# An antibody Fv against an Rrf2 family repressor

The starting design is an antibody Fv modelled against a nitric oxide-sensitive transcriptional repressor of the Rrf2 family, from Gammaproteobacteria.

Target sequence: MQLTRYTDYGLRTLIYLALLPQGRRASIDEISTTYDISRNNVNKIVHQLGKAGIIETKRGKGGGFYLKKKPEELNIGDLVVLLENTLQVVECKTPQCRILPACKLKGILGQATQAFLDSLKAYTLANLLEDEANNLIQILNIQSD

Starting design: VH: QVQLQESGPGLVKPSETLSLTCTVSGFSISNAVMHWVRQAPGKGLEWLGVIFLARYMHYNTPFTSRLTISVDTSKNQFSLKLSSVTAADTAVYYCARGWINALVHWGQGTLVTVSS VL: EIVLTQSPDFQSVTPKEKVTITCRASQSVHKNLHWYQQKPDQSPKLLIKHISELQSGIPSRFSGSGSGTDFTLTINSLEAEDAATYYCQQTDSSPWTFGQGTKLEIK

Backbone model:
Amino acid sequence: MQLTRYTDYGLRTLIYLALLPQGRRASIDEISTTYDISRNNVNKIVHQLGKAGIIETKRGKGGGFYLKKKPEELNIGDLVVLLENTLQVVECKTPQCRILPACKLKGILGQATQAFLDSLKAYTLANLLEDEANNLIQILNIQSD
Amino acid sequence: QVQLQESGPGLVKPSETLSLTCTVSGFSISNAVMHWVRQAPGKGLEWLGVIFLARYMHYNTPFTSRLTISVDTSKNQFSLKLSSVTAADTAVYYCARGWINALVHWGQGTLVTVSS
Amino acid sequence: EIVLTQSPDFQSVTPKEKVTITCRASQSVHKNLHWYQQKPDQSPKLLIKHISELQSGIPSRFSGSGSGTDFTLTINSLEAEDAATYYCQQTDSSPWTFGQGTKLEIK
């Protein structure tokens, strides 16, 4: 099982924001350049995270976006659910699934999906940065202003 | 070798501010998640708050108006200030290092008594 | 706030016996449940993180199990040095909370 590129880009954007100096905001261009992600994808990520109340945006000169929630409050399992379009392994409803009436397979794969999510719910965004913050700041070239 | 050591006055008068410092060696607090926990005599453990990556603080709800956690990364120290103390704040105060949510290293603790 | 209720509050036990301590959460804490040992006049020591992950240097007679809201710490063959107070802790949601503690004494 592999997460989408969009989910990966979303998680990377959050890592970047968590490493920013206090009071500093990031721009769409900054994230796009840092990770070589299209401006359109970054814009979608920022919009979605803003709607979820995870980040806050400010418009105008000196504007940008920053984490509204603390990294320790951001559960990895919940973030994956938010950023993924679907975690269904079997499409039994589109198109019409011929095995739906006796579909033990759907039940088994649903349990596996839930176990995957449950495993990720043990971790927060803060856990990803423990012991790594100074190294990541250097690799990502995060500037104070 | 990881070491955490609490320091500060053992006696504080009611209504004054309790101030403690945790001195850390063996790792950088700018990379770490650091906590304060206390234990009143004969009682259980109470989580007070956390500072992560020397950047963000989060306090247990009853303490949000009285508690400040601060950091001095150049000395690898972080501190606790608790204002307007009463006898109910008499406790052993521990600093601790978090790793993957668990408190993996603890200081030895320091008793602070609130008494006139 | 998630309340953790331990049982029993106190137990007097004979060496070599099996001891079971339970911790029940007021709501699911998923796998974010940890166990600490605190000997008299010492700081707490992490025994087990994430339900069942035994920490380095902790004897194999200690084990943890459970899921969701119900958790168990087991000491398979109690030794005299295990006389201590044991705490569970949840870190699933803020504020992080501890159980009230279970004190074990040796008969």

Binder residues are marked VH or VL, and unmarked residues belong to the target. Numbering runs sequentially along each chain and follows no antibody scheme.

VH makes most of the contacts. CDR-H1 lies against E130, D131, A133 and N134, while CDR-H2 reaches across to L19, P71 and E72. CDR-H3 meets the stretch from A122 to D131, where VH R97 forms a salt bridge with D131. Alongside it, VL N32 touches K121 and A122.

The structures and all effects on binding described here come from computation, not from experiment. Each trial is compared with the parent, meaning the best design up to that point.

## CDR-H3 beside Y123, N127 and E130

Trial 1. What does VH I100R/N101T do? VH I100 rests against Y123 and N127, and its backbone hydrogen-bonds to E130. VH N101 hydrogen-bonds to N127 and the backbone of A122.

Result: Predicted affinity falls sharply, and the model finds no reliable placement for the Fv. A long arginine may fit poorly, or threonine may fail to reach the asparagine's partners, but the effects cannot be separated.

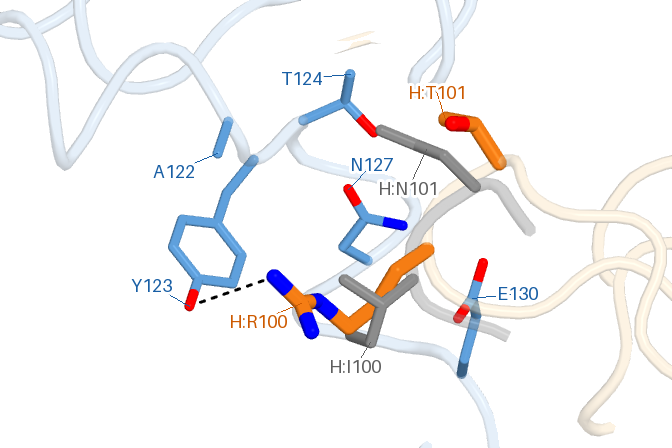
VH I100R/N101T near A122, Y123, N127 and E130, with old side chains in gray, new ones in orange and target residues in blue. Throughout, dashed lines are the polar contacts of just the one model drawn; the discussion ignores those that don't recur across predictions.

Trial 2. How does VH I100D fare, putting a short acid in place of the isoleucine against Y123 and N127?

Result: The modelled interaction gets much stronger, and this variant becomes the parent. VH D100 keeps the Y123 contact and the backbone bond to E130. It also brings a negative charge close to E130, so its own contacts do not explain the gain. The interface may settle differently: VH R55 now touches Q22, VL H30 touches K121 and VL K31 bonds to S119, while VH L53 loses its packing against L129 and A133.

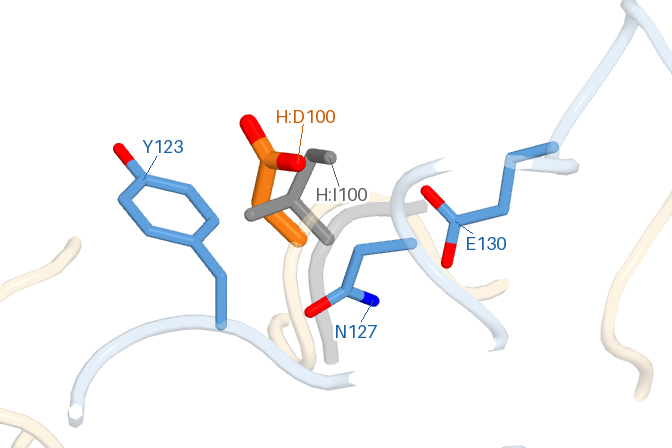
VH I100D with Y123, N127 and E130.

## CDR-H1, CDR-H2 and their neighbours

Trial 3. What follows from VH L53V, which shortens a leucine that only grazes A18, L19 and A133?

Result: The change is expected to reduce affinity. Valine packs against A133, and VH H58 gains contacts with E72 and E73. However, VH R55 trades L20 and Q22 for L19, and VH V33 leaves E130. These losses may outweigh the gains.

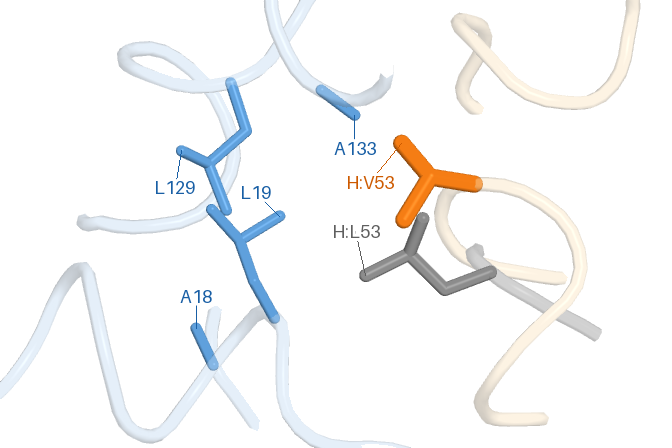
VH L53V with A18, L19, L129 and A133.

Trial 4. What happens with VH N31H? The asparagine nestles against D131, A133 and N134, pairs backbone to backbone with D131, and hydrogen-bonds to N134.

Result: This variant is far less likely to bind, by the model, and has no dependable pose. The imidazole ring probably cannot reproduce the amide's close network of hydrogen bonds.

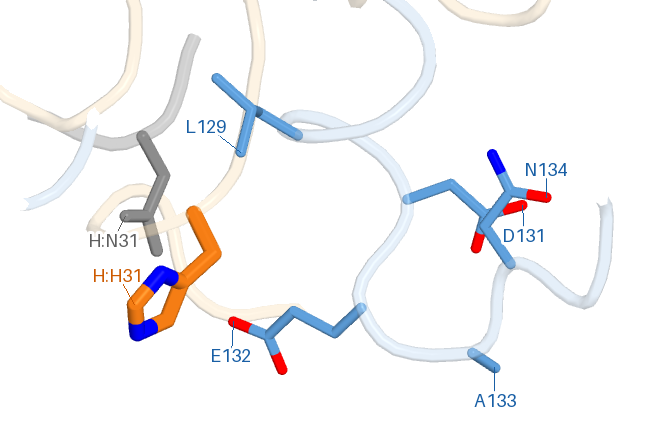
VH N31H with D131, E132, A133 and N134.

Trial 5. What is the effect of VH H58S, where histidine makes only glancing contact with K70, E72 and E73?

Result: Predicted affinity rises, and the change is carried forward. Serine hydrogen-bonds to K70 and E72, although VL K31 loses its bond to S119. A small hydroxyl seems to fit this charged patch better than a ring does.

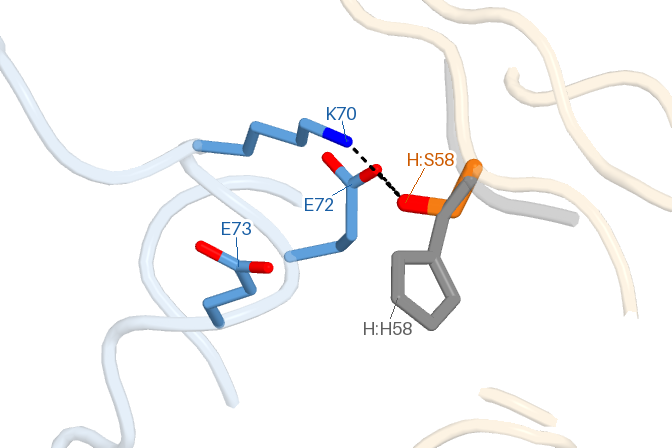
VH H58S with K70, E72 and E73.

Trial 6. How does the design respond to VH Y56K/R97Y? VH Y56 lies against A18, L67, K70 and P71 and bonds to the A18 backbone, while VH R97 forms its salt bridge with D131.

Result: The pair is predicted to impair binding severely, and no trustworthy complex emerges. Losing the aromatic packing, the charge pairing or both could be responsible.

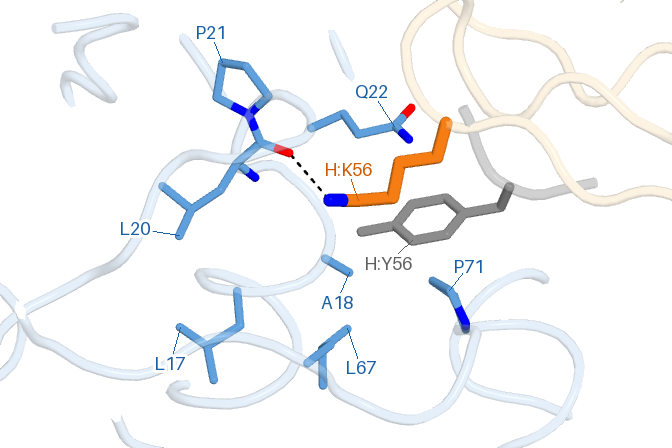
VH Y56K with A18, L20, L67 and P71.

## The VH loops around E130, D131 and K70

Trial 7. What comes of VH W99K/D100L? VH W99 leans on E130 and D131, and VH D100 touches Y123 with its charge close to E130.

Result: Predicted affinity is about the same, so the parent stays. Lysine forms a salt bridge with D131, and leucine contacts Y123 and N127 while keeping the backbone bond to E130. Losses elsewhere may offset these contacts, including those of VH F52 with P71 and the VL H50 bond to A122.

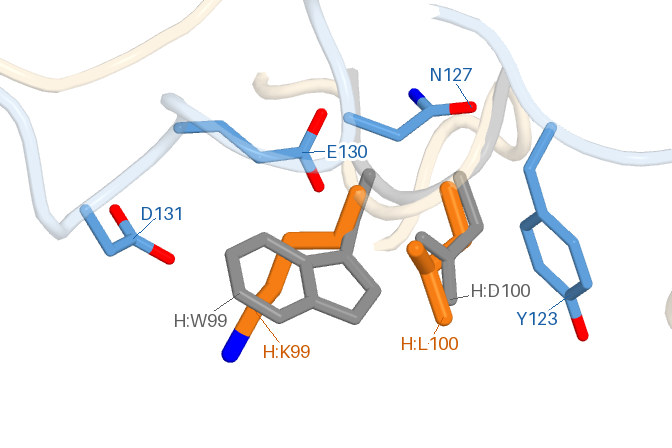
VH W99K/D100L with Y123, N127, E130 and D131.

Trial 8. What about VH V33L/W99K? VH V33 touches E130, and VH W99 lies against both E130 and D131.

Result: Together the changes are expected to enhance affinity, and both enter the parent. Leucine reaches A126 as well as E130, lysine pairs with D131, and VL N32 gains contact with A122. Added packing and a positive charge beside an acidic loop are both plausible reasons, but neither change is tested alone.

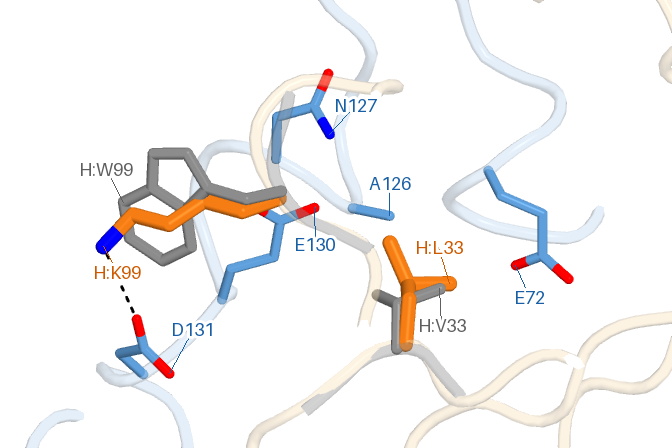
VH V33L/W99K with A126, E130 and D131.

Trial 9. How does VH N31S/G98L compare? VH N31 holds its network with D131, A133 and N134, whereas VH G98 just brushes E130.

Result: The modelled interaction gets weaker. Serine keeps D131 and A133 but loses N134, and leucine adds little contact. The VH K99 salt bridge and the VH N101 bond to N127 also disappear. Serine may be too short, or leucine may disturb CDR-H3.

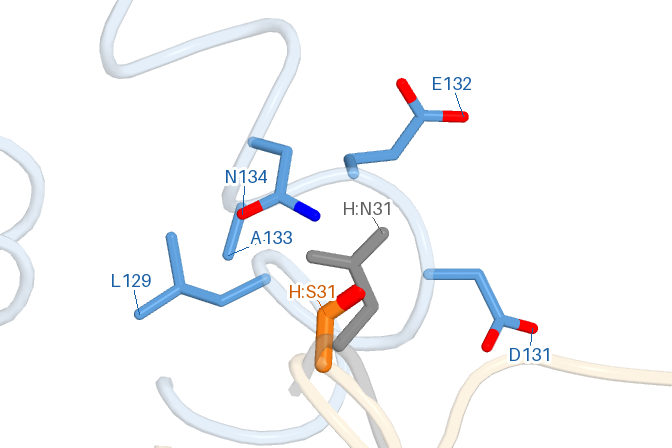
VH N31S with D131, A133 and N134.

Trial 10. What does VH M57I do at a residue whose backbone hydrogen-bonds to K70?

Result: Predicted binding is essentially unchanged, and the parent is kept. Isoleucine makes the same backbone bond, which suggests that the side chain matters little here.

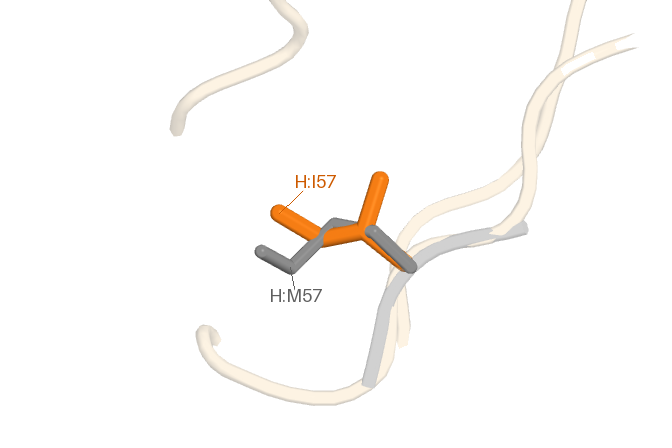
VH M57I, with no target residue near enough to be drawn.

Trial 11. What happens when VH G98S adds a small side chain to the glycine that skims E130?

Result: Predicted affinity holds about level, and glycine stays. Serine also scarcely meets E130. VH F52 replaces VH L33 against E130, and VH S58 gains a bond to E73, apparently to little net effect.

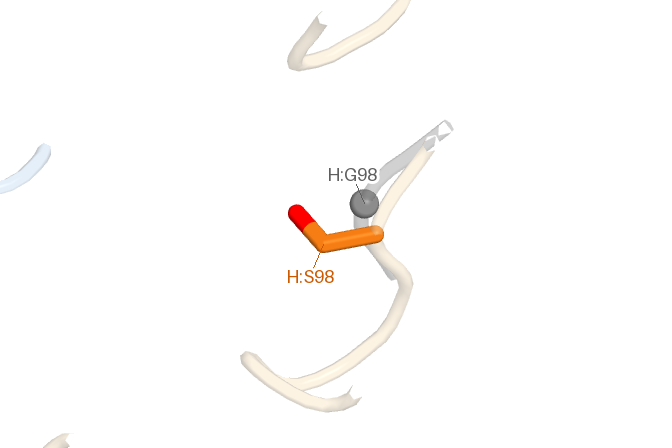
VH G98S, with no target residue close enough to show.

## VL and the adjoining VH contacts

Trial 12. What is the effect of VH M57I/VL K31R? VH M57 bonds to K70 through its backbone, and in this parent VL K31 hydrogen-bonds to S119.

Result: The variant is about as likely to bind as the parent, by the model, and is not adopted. The K70 bond persists, while arginine only grazes D118, S119 and A122. The S119 bond therefore appears dispensable.

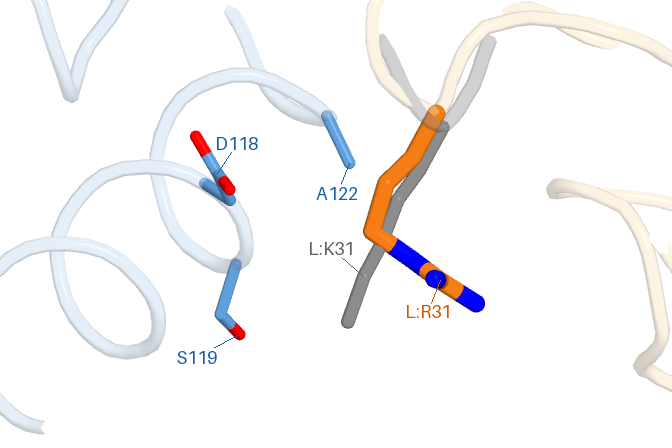
VL K31R with D118, S119 and A122.

Trial 13. How does VH L33A/D100L fare? VH L33 sits against A126 and E130, and VH D100 touches Y123 and bonds through its backbone to E130.

Result: The modelled interaction stays about as strong, and the parent remains. Alanine has no steady contact, but VH L100 adds packing against N127, and VH L53 regains L129 and A133. Gains and losses may cancel.

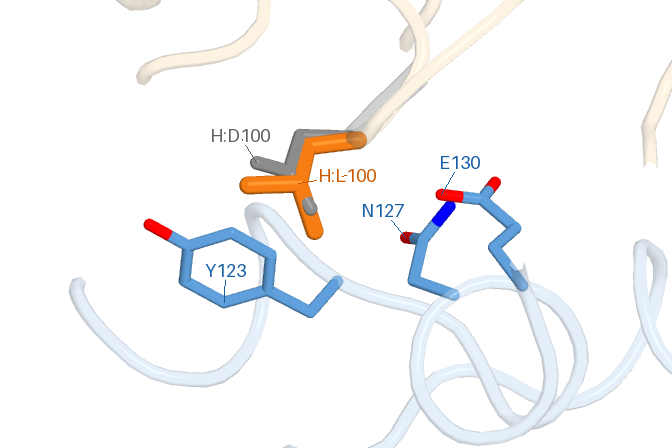
VH D100L with Y123, N127 and E130.

Trial 14. What follows from VL N32F, where asparagine bonds to the K121 backbone and touches A122?

Result: Predicted affinity falls. Phenylalanine spreads over K121, A122, Y123 and T124, but its ring cannot make the hydrogen bond. VH N101 also loses its bond to A122, and VL H30 leaves K121. Wider packing seems a poor trade for bonds to this stretch of backbone.

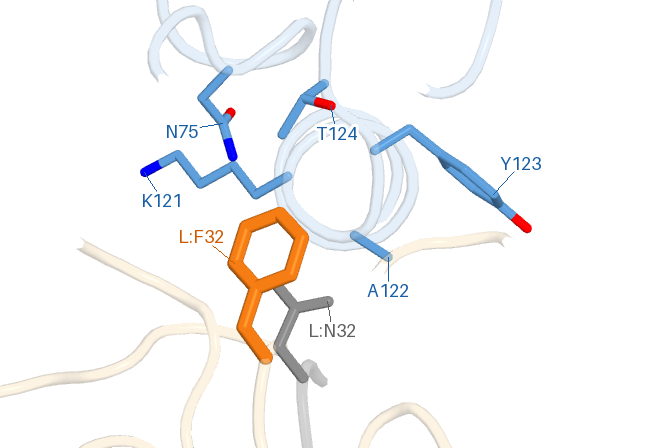
VL N32F with K121, A122, Y123 and T124.

Trial 15. What does VH D100S/N101F do? VH D100 contacts Y123 and E130, while VH N101 bonds to N127 and the A122 backbone.

Result: The pair is expected to reduce affinity greatly. Serine preserves the Y123 contact and the backbone bond to E130, whereas phenylalanine gives up the asparagine's bonds and lies against E72 and T124. Those lost bonds are the likelier cause, though neither change is isolated.

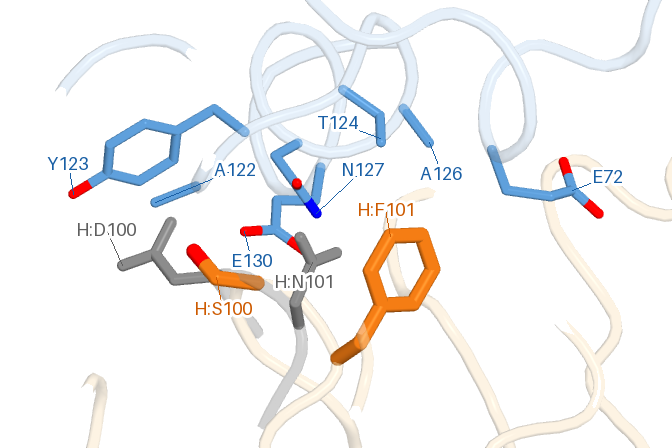
VH D100S/N101F with E72, A122, Y123, T124, N127 and E130.

## The whole interface

The best design overall comes from trial 8 and carries VH V33L/H58S/W99K/I100D, with VL unchanged. Its predicted affinity is far above that of the start, and its interface is modelled with confidence.

Final design: VH: QVQLQESGPGLVKPSETLSLTCTVSGFSISNALMHWVRQAPGKGLEWLGVIFLARYMSYNTPFTSRLTISVDTSKNQFSLKLSSVTAADTAVYYCARGKDNALVHWGQGTLVTVSS VL: EIVLTQSPDFQSVTPKEKVTITCRASQSVHKNLHWYQQKPDQSPKLLIKHISELQSGIPSRFSGSGSGTDFTLTINSLEAEDAATYYCQQTDSSPWTFGQGTKLEIK

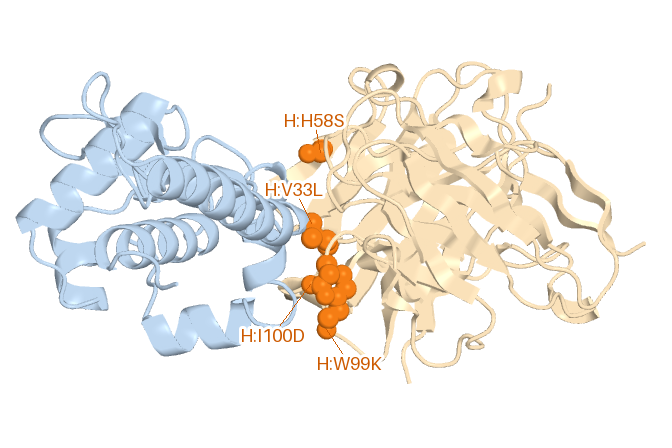
The whole final complex, with the target in pale blue, the binder in pale orange and side chains that differ from the start as orange spheres.

The predictions favor compact amides where the target offers backbone hydrogen bonds: VH N31 at A133 and N134, VH N101 at A122, and VL N32 at K121. They also favor designs with positive side chains facing D131, as VH R97 and VH K99 do, and with aromatic VH Y56 against A18 and P71, although these positions are tested only in paired changes.

Near K70, the model prefers a small hydroxyl at VH 58. At VH 100 it strongly prefers aspartate to isoleucine, yet leucine is tolerated in paired changes, so a negative charge may not be essential. Leucine at VH 33 adds packing against A126, with no separately established benefit.

By the same predictions, the changes to avoid are rings in place of the hydrogen-bonding asparagines, valine at VH 53, and the pairs VH I100R/N101T, VH Y56K/R97Y and VH N31S/G98L. On this surface, the model tends to favor added packing only when the main hydrogen bonds survive.